Client: What is the starting design, and how does it sit?

The target, DNA polymerase III subunit chi from Oceanospirillales: MTRIDFHILSCTGFNEAAHYVCRLTEKAWAAGHSVLIYCDEDWLQGLDEHLWSFRPDAFVPHHPLSDGETRVNLTCSEDCGGHHDVLISLAHQQPPHFSRFNRLIEVVFEAPELKAAKRAHYRFYQERGYPLQNQRV

The starting minibinder: NSGISVEEALEIARELAKENPSFKRFLEEVAGYSPSLARKHARRAAKFFEKEFGISLDNAEEAIMLAIEETREAMAQ

Backbone model:
């Protein structure tokens, strides 16, 4: 059953949240996990660029899923490819097909519309009995 | 363009792979990619080489492609 964690950031902007997602992704990749990053369409390019530049010597291989499936991909669509390990969501929409993953990490930062969306995601998971944890990061 | 040749840049890439586990993992993972996808990633990594070692982007990209191929051959052994 998918383990679901909400990571609650104190920042108010995408750039700081993107940096956090990058650090999380690097740790998961270095530990041997596959990672799919699900995000709003407007954030996809920014995350893709951040992941390469957030730490110059990280060397995390990644690209949008539409360009081909690798261990680390980004997407703003319903397509998950063959990913089933770690799903990181920085998006207003609840990630489609999240239940196929071992772990879902919902990333929340201090933006009213995002917080409202993430509360709705949290209620949905809670009502369905998923293992749920919150942490302020 | 700086005078650091592709051959010299390849030696730098080999040494970096010994000292930086993330770069070694990058080479091993990208070695399994298609040629065009591997080159895209080599170009991205070449920016680090340009900044840290003063190697032209074109020479660094070619050197990293050679390092990827060496890694692919070693993994096939």
């Amino acid at each position: 059953m998918t383990r679901i964690d909400f990571h609650i950031l104190s920042c108010t902007g995408f750039n700081e949240a993107a940096h956090y997602v990058c650090r999380l992704t690097e740790k998961a990749w270095a530990a041997g996990h596959s990672v799919l990053i699900y995000c709003d369409e407007d954030w996809l390019q920014g995350l893709d660029e951040h992941l390469w530049s957030f730490r110059p010597d990280a060397f995390v291989p990644h690209h949008p899923l539409s360009d081909g499936e690798t261990r680390v991909n980004l997407t703003c669509s319903e397509d998950c490819g063959g990913h089933h390990d770690v799903l990181i969501s920085l998006a207003h929409q609840q990630p489609p097909h999240f239940s196929r993953f071992n772990r879902l990490i919902e990333v929340v930062f201090e933006a009213p519309e995002l917080k409202a969306a993430k509360r709705a995601h949290y209620r949905f998971y809670q009502e369905r009995g998923y293992p749920l944890q919150n942490q302020r990061v | 363009n700086s005078g650091i040749s592709v051959e010299e840049a390849l030696e730098i890439a080999r040494e970096l792979a010994k000292e930086n586990p993330s770069f070694k993992r990058f080479l091993e993972e990208v070695a399994g990619y298609s040629p065009s996808l591997a080159r895209k990633h080599a170009r991205r990594a070449a920016k680090f080489f340009e900044k840290e070692f003063g190697i032209s982007l074109d020479n660094a990209e070619e050197a990293i492609m050679l390092a990827i191929e060496e890694t692919r051959e070693a993994m096939a052994q």

Consultant: The structures and binding effects here all come from computation, not experiment. The binder leans mainly on its second and third helices. Its L16, F23, F26, A45 and F48 gather around the target's loop residue F59, while its F26, V30, Y33 and H41 meet the target's P61. Nearby, binder E29 forms a salt bridge with target R71.

Client: Up, down or flat: predicted binding after changing L to R at position 37?

Consultant: Up. In helix 3, leucine simply rests against target H63. Arginine keeps that contact and adds hydrogen bonds to H63 and the backbone of target D67, which probably outweigh a hydrogen bond lost between binder R44 and target H62. This variant becomes the incumbent.

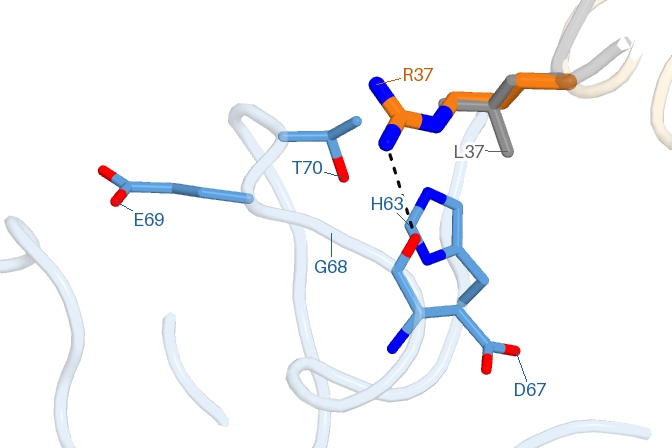
L to R at position 37 near target H63 and D67, with the old side chain gray, the new one orange and target residues blue. Dashes in these pictures mark polar contacts in a single prediction; some don't hold up in repeat predictions, and the text doesn't count them.

Client: Could F to L at position 48 give a tighter hold?

Consultant: No, a far looser hold is predicted. This helix 3 phenylalanine lies across target P56, D57 and F59. With leucine the binder cannot be placed reliably, suggesting that the broad ring matters.

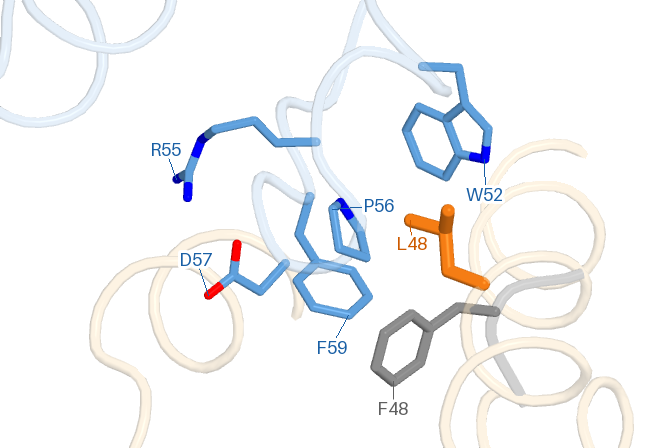
F to L at position 48, beside target P56, D57 and F59.

Client: If we changed F to W at position 23, would binding suffer?

Consultant: Yes, badly, by prediction. Either ring touches target F59 from helix 2, but with tryptophan, binder N20 loses a hydrogen bond to the backbone of target D57. The extra bulk may disturb the fit.

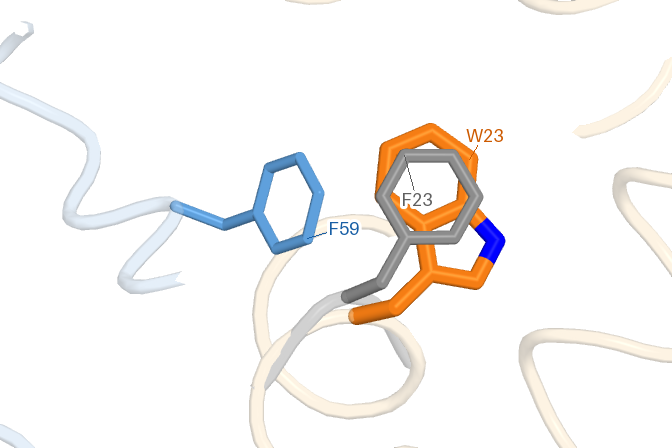
F to W at position 23, beside target F59.

Client: Up, down or flat after Y to I at position 33?

Consultant: Sharply down, in the model. This loop tyrosine covers target P61 and T70, and isoleucine leaves the binder's placement uncertain. Aromatic rings stack well on proline, which a shorter, branched side chain may fail to imitate.

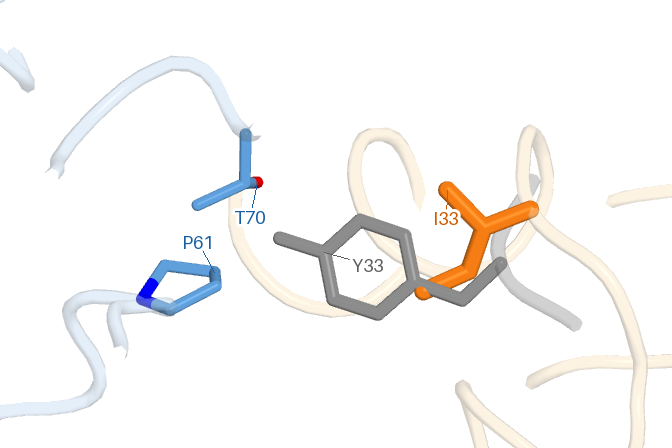
Y to I at position 33, beside target P61 and T70.

Client: Could R to E at position 44 tighten the hold?

Consultant: Yes, a tighter hold is predicted. In the incumbent, this helix 3 arginine touches target W52 and forms salt bridges with target D48 and E49. Glutamate keeps only the W52 contact, and binder H41 now reaches W52 too. That may help, but the contacts don't really explain a gain after losing salt bridges. The change joins R37 in the incumbent.

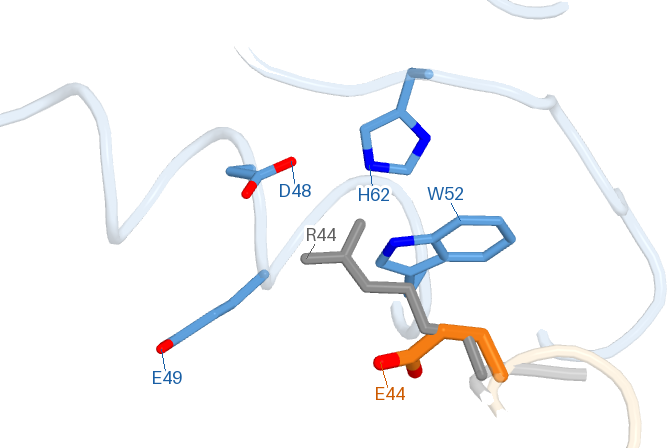
R to E at position 44, near target D48, E49 and W52.

Client: With R to L at position 25, would binding suffer?

Consultant: Yes, it is expected to. Both side chains lie against target W29 and A30 from helix 2, so the contacts leave the loss unexplained.

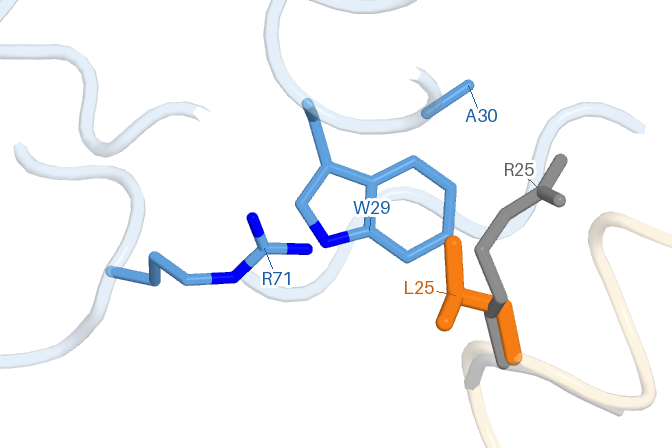
R to L at position 25, near target W29 and A30.

Client: Up, down or flat after K to R at position 51?

Consultant: Flat, as modelled. The helix 3 lysine has no lasting target contact, and arginine only grazes target P56. Binder R37 gains contact with target T70, to no evident benefit. The incumbent stays.

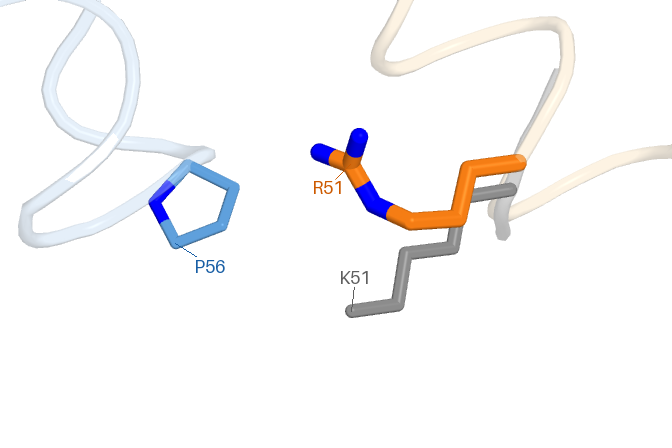
K to R at position 51, near target P56.

Client: Could R to H at position 37 strengthen the grip?

Consultant: No, the predicted grip loosens. Histidine still touches target H63 and bonds to the D67 backbone, but loses the hydrogen bond to H63, perhaps for lack of reach. Elsewhere, binder S22 gains contact with target W29, while binder R25 comes near the similarly charged target R71.

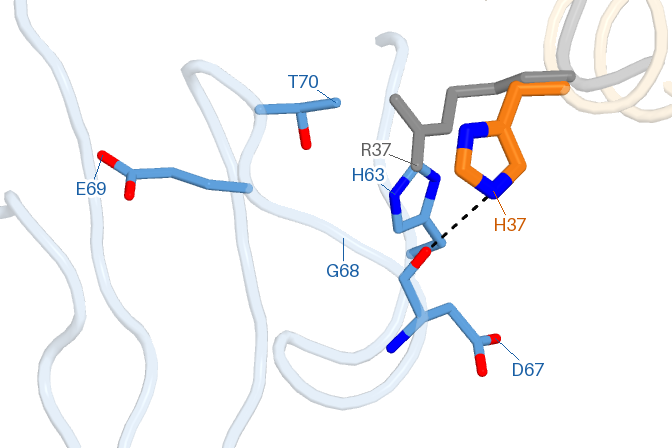
R to H at position 37, near target H63 and D67.

Client: Would binding suffer from R to E at position 37?

Consultant: Yes, the computed loss is large. Arginine's hydrogen bonds disappear, and glutamate only brushes target H63 and D67. It cannot donate a hydrogen bond to a backbone carbonyl, and D67 may repel it.

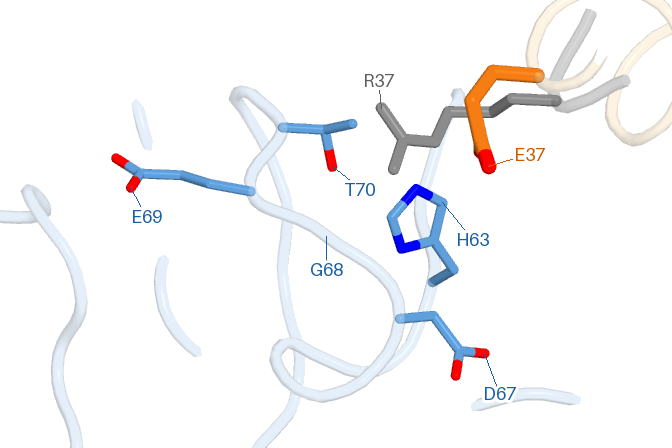
R to E at position 37, near target H63 and D67.

Client: Up, down or flat after F to E at position 26?

Consultant: Far down, by prediction. This helix 2 ring spans target F59 and P61; with glutamate, no dependable arrangement emerges. Putting a charge on that nonpolar patch is probably costly.

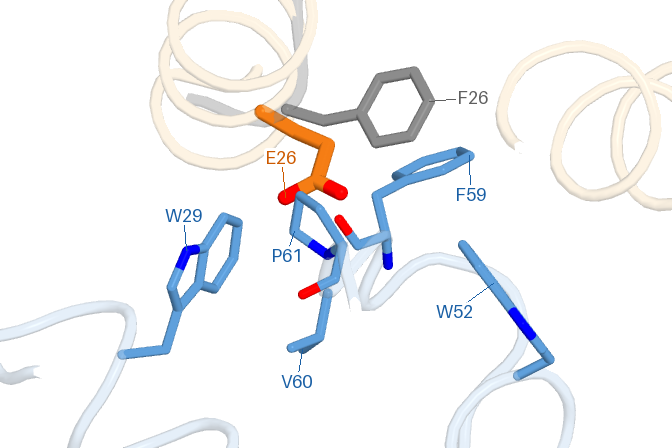
F to E at position 26 near target F59 and P61, with the variant overlaid on the earlier design's pose.

Client: Could F to I at position 23 give a firmer hold?

Consultant: No, the modelled hold is much weaker. Phenylalanine nestles against target F59, whereas isoleucine leaves the docking in doubt. Taken with tryptophan, this suggests the site needs a particular shape as well as hydrophobicity.

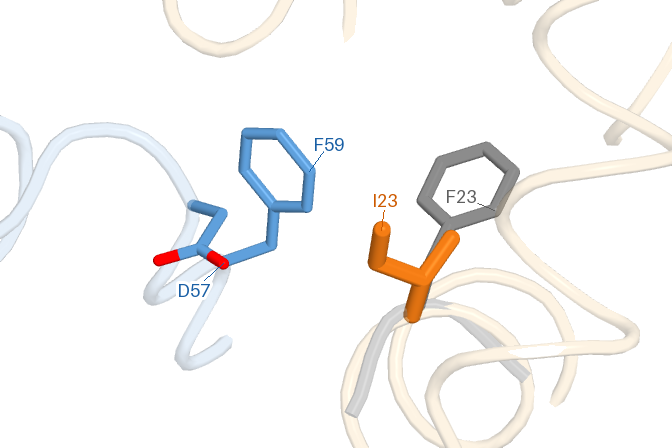
F to I at position 23, near target D57 and F59.

Client: If we changed R to V at position 25, would binding suffer?

Consultant: Yes, severely, in the prediction. Valine keeps target W29 but loses A30. Binder Y33 also slips off target P61, though it gains a hydrogen bond to T70. Valine's short reach and poor helix propensity could both contribute.

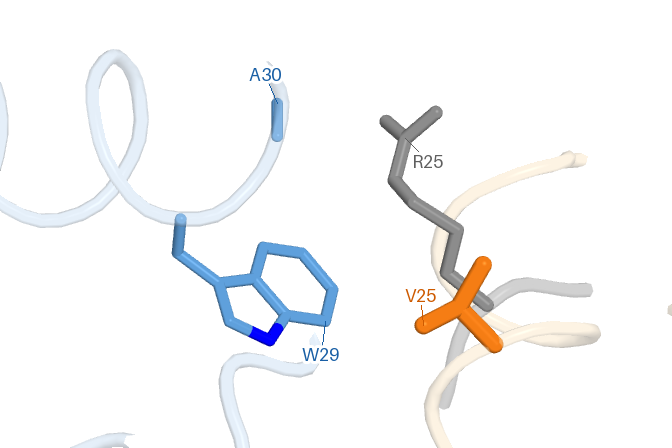
R to V at position 25, near target W29 and A30.

Client: Up, down or flat after F to L at position 48, now with E44 present?

Consultant: Steeply down again, as computed. Leucine retains target F59 but gives up P56 and D57. Binder F49 comes into contact with F59, and binder R37 loses its bond to the target's D67 backbone. Leucine seems too small to cover this loop.

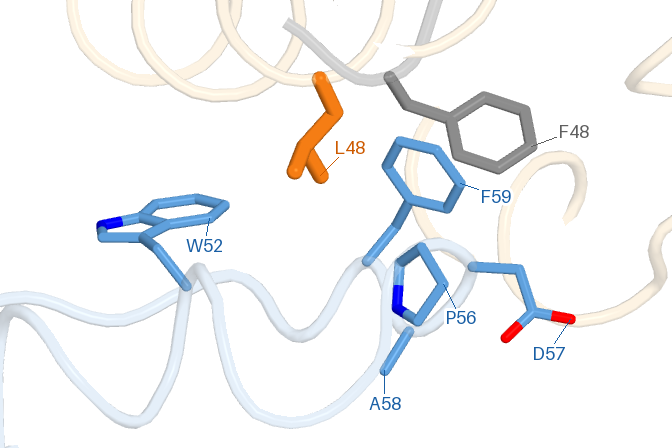
F to L at position 48, near target W52, P56, D57 and F59.

Client: Could R to K at position 25 tighten the hold?

Consultant: No, a looser hold is expected. Lysine keeps target W29, loses A30 and puts its charge near target R71, although binder E29 gains contact with W29. Positive charge alone seems insufficient; arginine's length and flat tip may suit this surface better than lysine, leucine or valine.

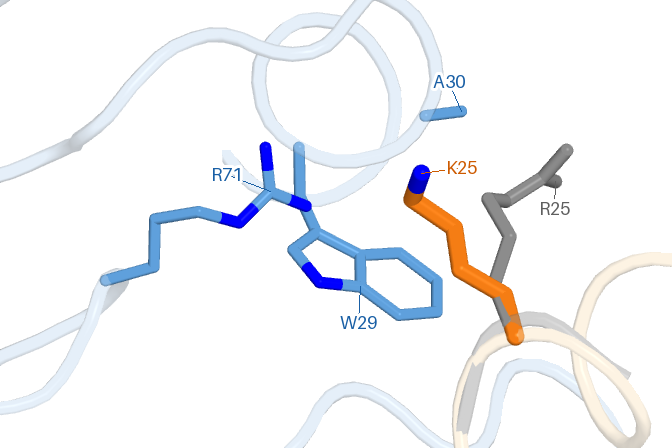
R to K at position 25, near target W29, A30 and R71.

Client: With S to N at position 22, would binding suffer?

Consultant: No, predicted binding actually improves. In the incumbent, this helix 2 serine only skims the target. Asparagine hydrogen-bonds to target E26 and the A58 backbone, and rests against W29. Its longer amide plausibly bridges the target's helix and loop. Binder N20 also gains contact with target F59, and binder R37 with T70. This is the new incumbent.

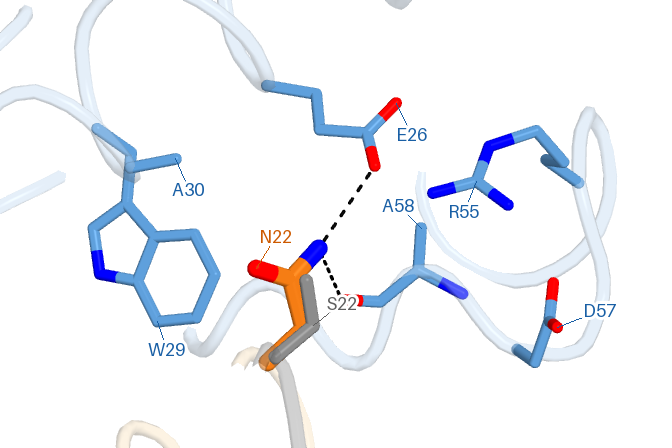
S to N at position 22, near target E26, W29 and A58.

Client: Up, down or flat after L to E at position 16?

Consultant: Flat, by prediction. The helix 1 leucine touches target F59, which glutamate scarcely reaches. Binder N20 loses its F59 contact while binder F49 gains one, perhaps compensating. The incumbent stands.

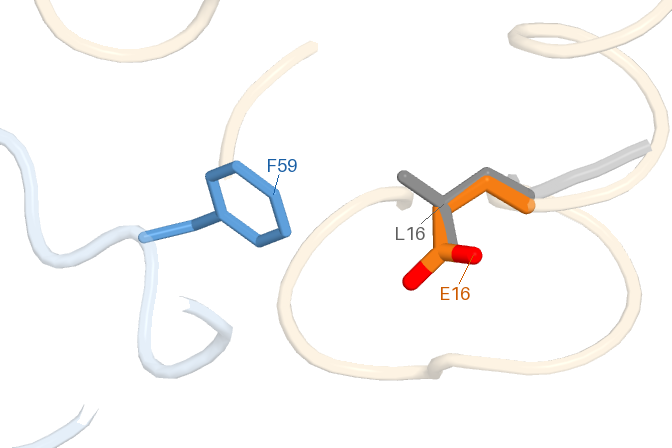
L to E at position 16, near target F59.

Client: Which design comes out best overall?

Consultant: The one carrying L to R at position 37, R to E at position 44 and S to N at position 22. It is predicted to bind far better than the start, with a confidently modelled interface.

Its sequence: NSGISVEEALEIARELAKENPNFKRFLEEVAGYSPSRARKHAREAAKFFEKEFGISLDNAEEAIMLAIEETREAMAQ

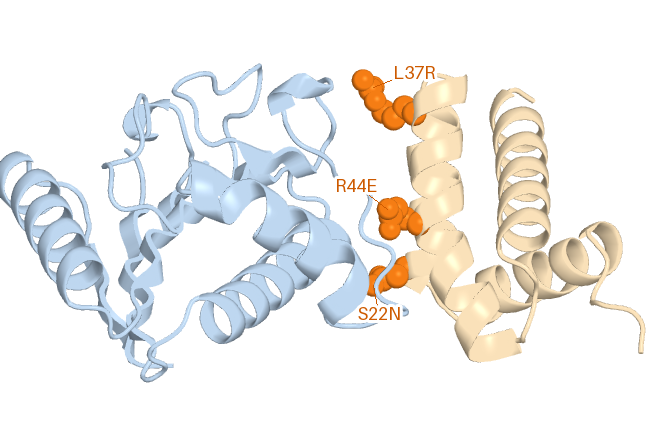
The final complex, with the target pale blue, the binder pale orange and side chains that differ from the start as orange spheres.

Client: So what does this target want from a binder?

Consultant: The predictions favor aromatic cover for the target loop running from P56 to P61: phenylalanine at binder positions 23, 26 and 48, and tyrosine at 33. Around that core, they favor well-placed hydrogen bonding, with N22 reaching target E26 and A58, and R37 reaching target H63 and D67. Arginine is preferred at binder position 25, against target W29 and A30, and glutamate over arginine at 44, for unclear reasons. Positions 16 and 51 tolerate the changes tried.

The predictions argue against aliphatic replacements at binder positions 23, 25, 33 and 48, tryptophan at 23, lysine at 25, histidine at 37, and glutamate at 26 or 37.